User: What surface does this nanobody cover on its target, a DNA binding protein?

Target: MTNKKQQNKILLNIYAVLDRPANSFGTPIFLPNEAEAVRTFSRAVNAPNTILGLYPDDFVLCHLGTYDLLLGRFENLSLPKQILAARAVLNSVPVAPAPESEQGGETGEGVESND

Starting nanobody: QVQLQESGGGLVQAGGSLRLSCAASGRALSDYNTGWFRKAPGKEREFVAAILRGGDKPYYADSVKGRFAFSRDNAKNTVYLQMNSLKPEDTAVYYCVASLHILTMGDPNSPYNYWGQGTQVTVSS

The predicted pose of the binder on its target:
Amino acid sequence: MTNKKQQNKILLNIYAVLDRPANSFGTPIFLPNEAEAVRTFSRAVNAPNTILGLYPDDFVLCHLGTYDLLLGRFENLSLPKQILAARAVLNSVPVAPAPESEQGGETGEGVESND
Amino acid sequence: QVQLQESGGGLVQAGGSLRLSCAASGRALSDYNTGWFRKAPGKEREFVAAILRGGDKPYYADSVKGRFAFSRDNAKNTVYLQMNSLKPEDTAVYYCVASLHILTMGDPNSPYNYWGQGTQVTVSS
């Protein structure tokens, strides 16, 4: 059964950051899975000197589709899938808003006044 | 390839104002995230202000909010930084950046970033 048709898929997933006020996406990044995308996004949000961390309600990590490394082909989702906003990964936020157990700080309202 | 040229730096007394300009050639700045970073001796490059591709909202570091105003003139392919109420701690080399990728915008070694040569701002007390 020789290579009549290769069904092997080696895929990268396509992620980009949505700028909500601009309703536009930044340059995509290609990663193996969502866990890696969230890790990469979280590092950028929490690094010093980053717009993402200063304006965490304005930026949303999104999944756009896949790229097939064997065929050199893109397969886009019909619509971008929003994964999570920068606020959801902002590590410096959870301790401030209330004397919460581990829970309350996550929905952290008004911890920043970036606007 | 986009090339950036900053101007407008200099020596100014505390409380004074300066206006920095960054003119681009080769490519339209509207195709990039554009912004200003600064580097003082012994410090890493620090975000100052930016406008992201596709948007009109300026973003500012907390230390300059209310004192600095970022603007973009697409017809002149130029961005500006109006710096008011300057303080000695604003002393730095100010760099203009054009970036394709927000995740690495402040990284001087990222292949997605194009930097100007920098302009010195010195604020004396």

Reply: It covers a largely hydrophobic patch of the target, including strand residues Val17, Ile29 and Phe59 and helix residues Ala44, Ile51 and Leu52, alongside polar Asp19, Thr27 and Asp58. The binder reaches it through CDR2, CDR3 and the framework, numbered sequentially along the chain. All structures and binding changes here are computed, not measured.

User: The first trial makes Leu52Thr and Tyr59Phe in the binder's CDR2. Leu52 rests on target Phe59, while Tyr59 hydrogen-bonds to target Asp19 and Asp58 and lies against Ile51, Tyr55 and Phe59. Verdict?

Reply: Predicted to be detrimental, with no reliable binding pose. Losing the hydroxyl beside the aspartates or shrinking the leucine could each be responsible. The starting design remains the incumbent, the best so far.

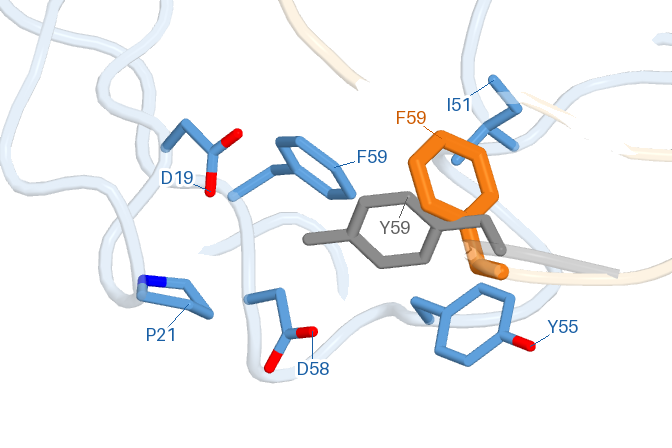
Tyr59Phe, overlaid on the earlier pose near target Asp19 and Asp58, with the old side chain gray, the new one orange and target residues blue. In every panel, a dashed line is a polar contact in that particular model; the discussion ignores those that don't recur across predictions.

User: In CDR3, Leu100 makes a backbone hydrogen bond to target Thr27, and Leu103 contacts target Ile29 and Ala44. Would binding be better or worse after Leu100Val and Leu103Glu?

Reply: Worse, by prediction, and the pose is uncertain. A carboxylate probably suits that nonpolar spot poorly, though the valine may contribute.

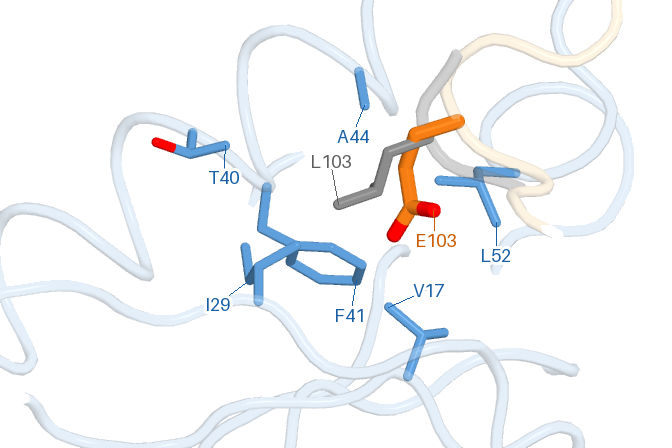
Leu103Glu near target Ile29, Phe41 and Ala44.

User: Identify the impact of Leu52Val with Ile102Pro. Both original residues touch target Phe59, and CDR3's Ile102 also meets target Val17 and Leu52.

Reply: Predicted binding strength decreases, and no convincing complex forms. Both mutations shorten hydrophobic side chains, and proline also constrains the backbone, so either might loosen the fit.

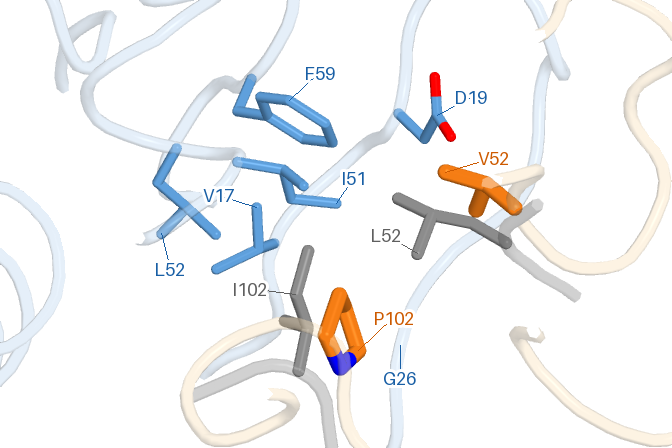
Ile102Pro and Leu52Val near target Val17, Leu52 and Phe59.

User: Verdict on Lys57Ile? This CDR2 lysine forms a salt bridge with target Asp58 and leans on Pro21 and Tyr55.

Reply: Detrimental in the model, which cannot place the binder reliably. Isoleucine cannot form that bridge, and this design may depend on having a positive charge near Asp58.

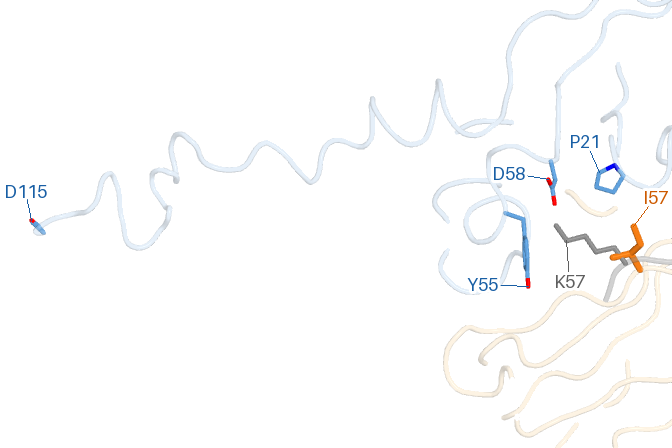
Lys57Ile near target Pro21, Tyr55 and Asp58.

User: Better or worse after Leu100Gly, where the backbone bonds to target Thr27?

Reply: Worse, apparently, with no dependable predicted pose. Glycine keeps the backbone groups, so the contact alone doesn't explain it. Added flexibility may unsettle CDR3.

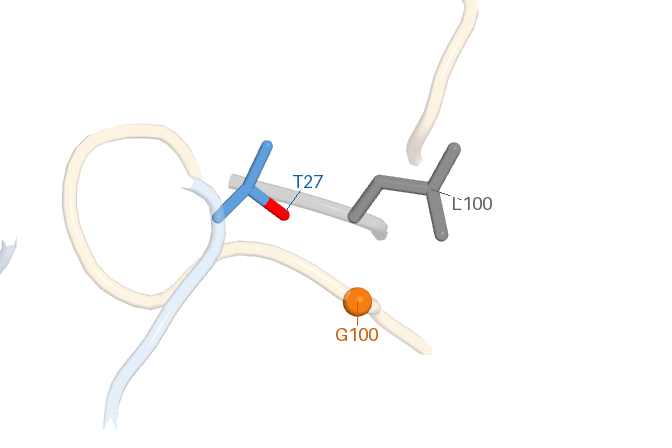
Leu100Gly beside target Thr27.

User: What is the impact of Tyr59Leu with Leu103Asp? The tyrosine bonds to the target's Asp19 and Asp58, and the leucine meets its Ile29 and Ala44.

Reply: Expected binding strength decreases, and the placement is unclear. One mutation removes a hydrogen-bond donor from an acidic site, and the other brings charge to a nonpolar one. Their effects cannot be separated.

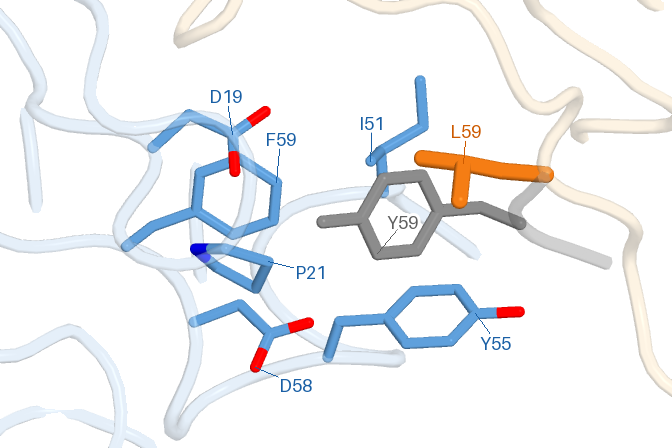
Tyr59Leu near target Asp19, Ile51 and Asp58.

User: Verdict on Lys57Tyr with Leu100Tyr, at the salt bridge to target Asp58 and the backbone bond to target Thr27?

Reply: Detrimental, as modelled, without a trustworthy pose. The lysine's charge is lost again, although a bulky ring in CDR3 could also interfere.

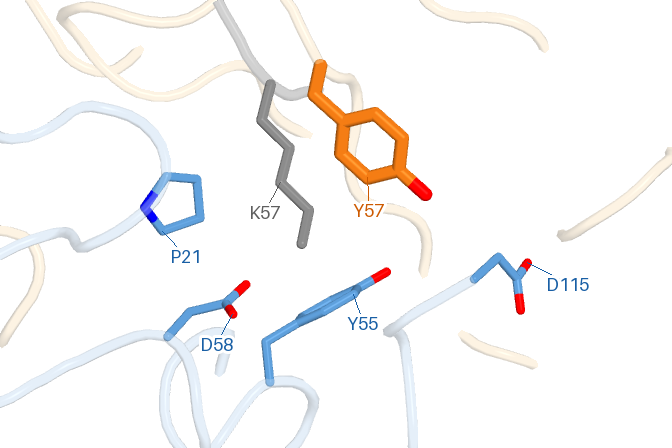
Lys57Tyr near target Pro21, Tyr55 and Asp58.

User: Gly55 in the binder's CDR2 only grazes target Ala22. Better or worse after Gly55Tyr?

Reply: Predicted worse, with no settled binding mode. The loop may need glycine's backbone freedom, or there may be no room for a ring.

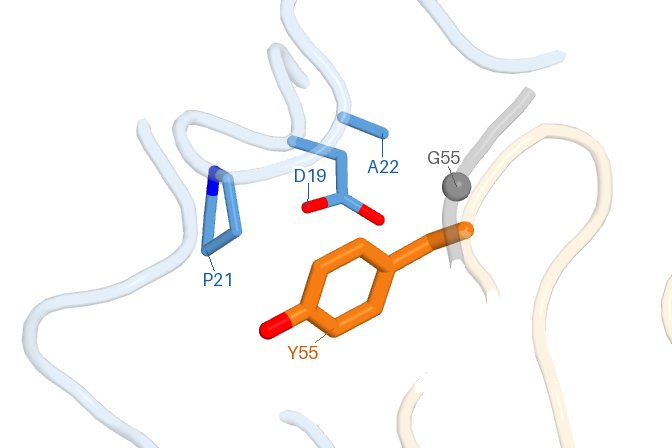
Gly55Tyr near target Asp19, Pro21 and Ala22.

User: Identify the impact of Tyr59Phe alone, at the tyrosine bonded to target Asp19 and Asp58.

Reply: Computed binding strength decreases, and the pose becomes unreliable. Only the hydroxyl is removed, which suggests that the aspartates need a polar partner and that hydrophobic packing is not enough.

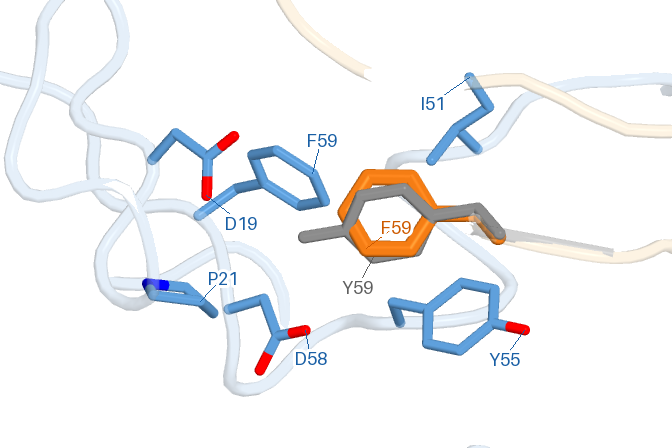
Tyr59Phe, overlaid on the earlier pose near target Asp19, Asp58 and Phe59.

User: Verdict on Leu52Asn, where the binder's leucine sits against target Phe59?

Reply: Predicted detrimental, and again no clear pose emerges. An amide is probably a poor substitute for leucine against an aromatic ring. The starting design is still the incumbent.

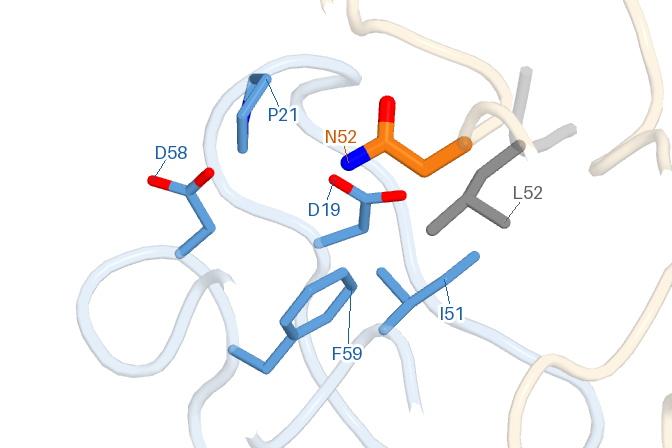
Leu52Asn near target Ile51 and Phe59.

User: Better or worse after Tyr59Arg with Met105Phe? The tyrosine bonds to target Asp19 and Asp58, and CDR3's Met105 just brushes target Ile51.

Reply: Better, by prediction, so this becomes the incumbent. Arg59 forms salt bridges with both aspartates and still lies along target Ile51, Tyr55 and Phe59, whereas Phe105 makes no lasting contact. The binder's Leu52 and Ile102 now reach target Ile51, and Leu103 reaches Val17, but Lys57 loses its hold on Pro21 and Asp58. Arginine seems the likelier cause, combining charge with a long stem for packing, though this trial doesn't isolate it.

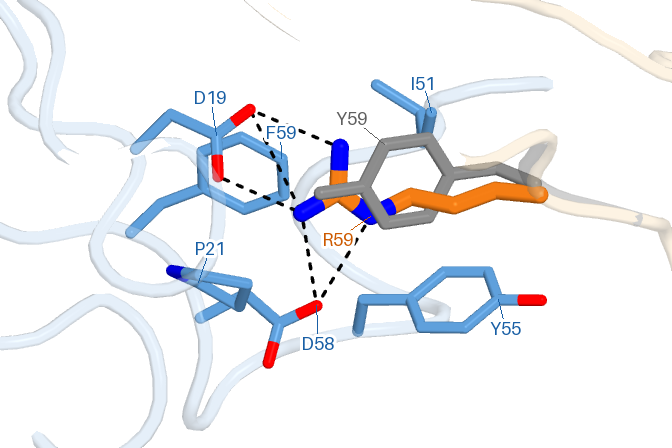
Tyr59Arg near target Asp19 and Asp58, with the old binder overlaid on the new pose.

User: Identify the impact of Lys57Ile on this incumbent, where the lysine has no stable contact with the target.

Reply: Predicted binding strength increases, and the mutation joins the incumbent. Ile57 nestles against target Pro21 and Ala22, small nonpolar helix residues. The same mutation hurt earlier, when it removed a salt bridge. With Arg59 serving Asp58, position 57 is presumably free to make hydrophobic contact.

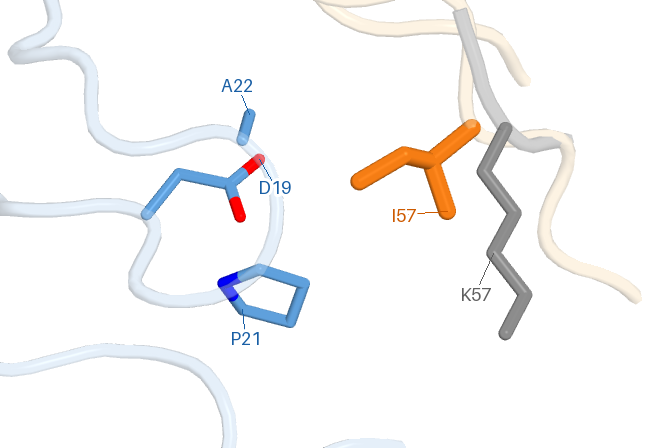
Lys57Ile near target Pro21 and Ala22.

User: Verdict on His101Asn? This CDR3 histidine now rests on target Thr27.

Reply: Neutral, as far as the prediction goes, so the incumbent keeps histidine. Asn101 only skims target Ile29, which suggests that the ring's contact with Thr27 contributes little.

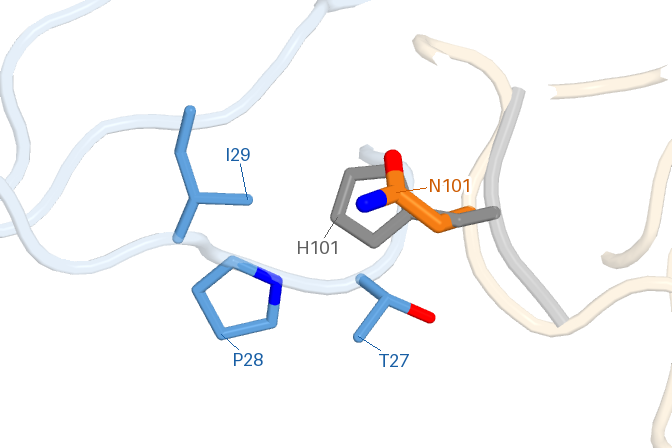
His101Asn near target Thr27, Pro28 and Ile29.

User: Better or worse after Gly54Met with Ile57Val? In CDR2, Gly54 lightly touches target Ala22 and Ser24, and Ile57 covers Pro21 and Ala22.

Reply: Predicted much worse, so neither is kept. Met54 gains contact with target Ser24, but Val57 no longer holds on to the target. Valine may be too short, or replacing glycine may distort the loop.

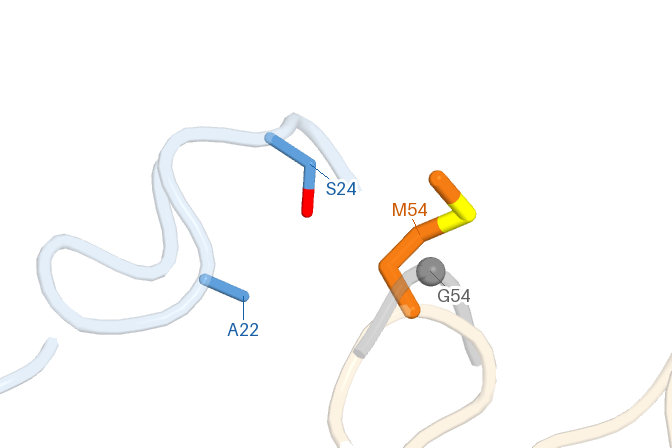
Gly54Met near target Ala22 and Ser24.

User: Identify the impact of Asn33Asp in CDR1 with Tyr112Ser in CDR3. Neither original residue touches the target consistently.

Reply: Computed binding strength increases, and both enter the incumbent. Neither new residue makes steady contact either, and Ile102 loses its packing against target Phe59. The contacts don't explain this gain, and neither mutation can be singled out.

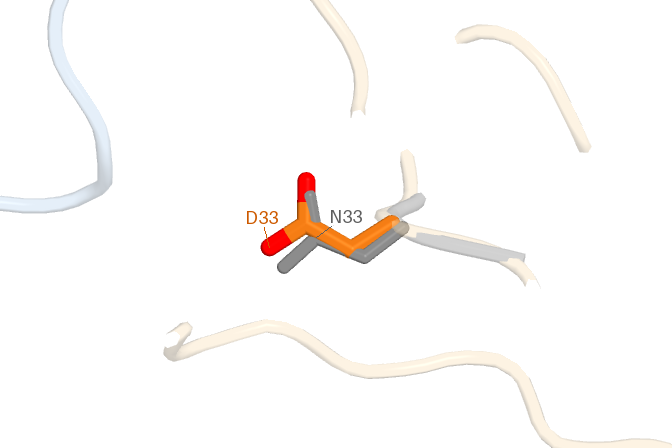
Asn33Asp, with no target residue close enough to draw.

User: Verdict on Arg59Tyr, restoring the original residue where arginine bridges target Asp19 and Asp58?

Reply: Strongly detrimental in the prediction, so arginine stays. Tyrosine still packs against target Ile51, Tyr55 and Phe59 and hydrogen-bonds to Asp19, but the salt bridges are gone and Asp58 is out of contact. This single change supports the importance of positive charge here, at least with no lysine at position 57.

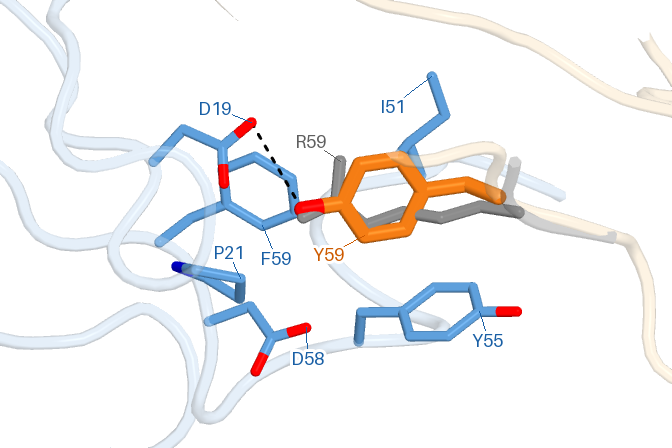
Arg59Tyr near target Asp19, Asp58 and Phe59.

User: Better or worse after Gly54Gln with Ile102Gly? Gly54 grazes target Ala22 and Ser24, while Ile102 fits against target Val17, Ile51 and Leu52.

Reply: Far worse, as modelled, and the incumbent stands. Gln54 only brushes target Ser24 and Phe25, and Gly102 has no steady contact. The binder's His101 also loses target Thr27, and Leu103 loses Val17 and Phe41. Removing a hydrophobic anchor plausibly loosens this stretch of CDR3, though the glutamine may share responsibility.

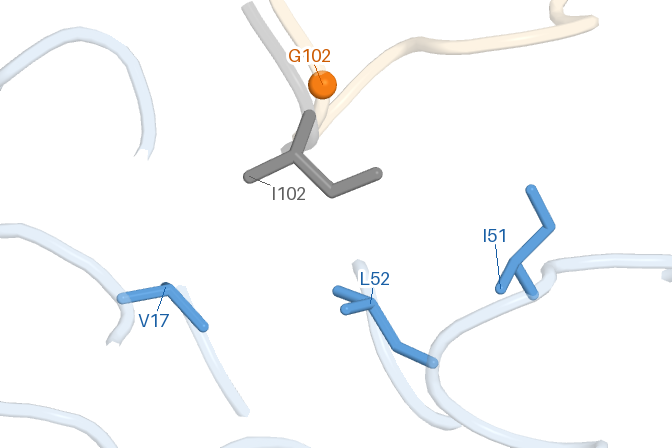
Ile102Gly near target Val17, Ile51 and Leu52.

User: Which design is best overall?

Reply: The incumbent carrying Asn33Asp, Lys57Ile, Tyr59Arg, Met105Phe and Tyr112Ser. It is predicted to bind far better than the start, with a confidently modelled interface.

Final nanobody: QVQLQESGGGLVQAGGSLRLSCAASGRALSDYDTGWFRKAPGKEREFVAAILRGGDIPRYADSVKGRFAFSRDNAKNTVYLQMNSLKPEDTAVYYCVASLHILTFGDPNSPSNYWGQGTQVTVSS

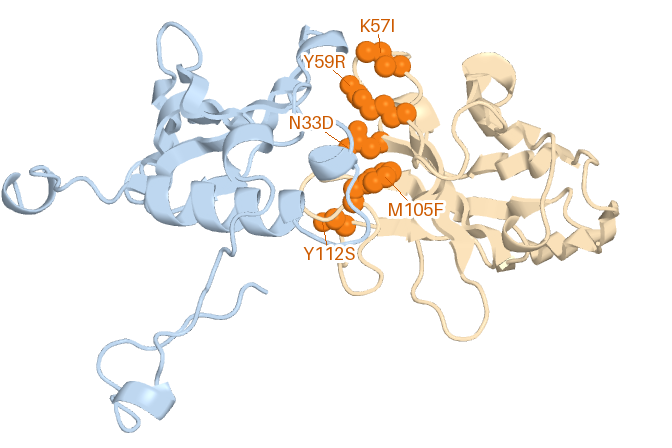
The final complex, with the target pale blue, the binder pale orange and side chains that differ from the start as orange spheres.

User: What does this target want from a binder?

Reply: The predictions favor arginine at binder position 59, pairing with target Asp19 and Asp58 while packing along Ile51, Tyr55 and Phe59. With that charge in place, they favor isoleucine at 57 against target Pro21 and Ala22.

They also favor keeping sizeable aliphatic side chains on the hydrophobic patch: binder Leu52 on target Ile51 and Phe59, Ile102 on target Val17, Ile51 and Leu52, and Leu103 on target Val17, Ile29, Phe41 and Ala44. Binder Arg53 and the Leu100 backbone hydrogen-bond to target Thr27, while position 101 tolerates asparagine. Framework Arg45, Phe47 and Tyr60 hold target Asn49, Ile51, Leu54 and Tyr55, but are never varied.

The predictions disfavor uncharged residues at 59, asparagine at 52, glycine at 100 and tyrosine at 55. Acids at 103, smaller residues at 102 and replacements for Gly54 also look best avoided, though that evidence comes only from paired mutations.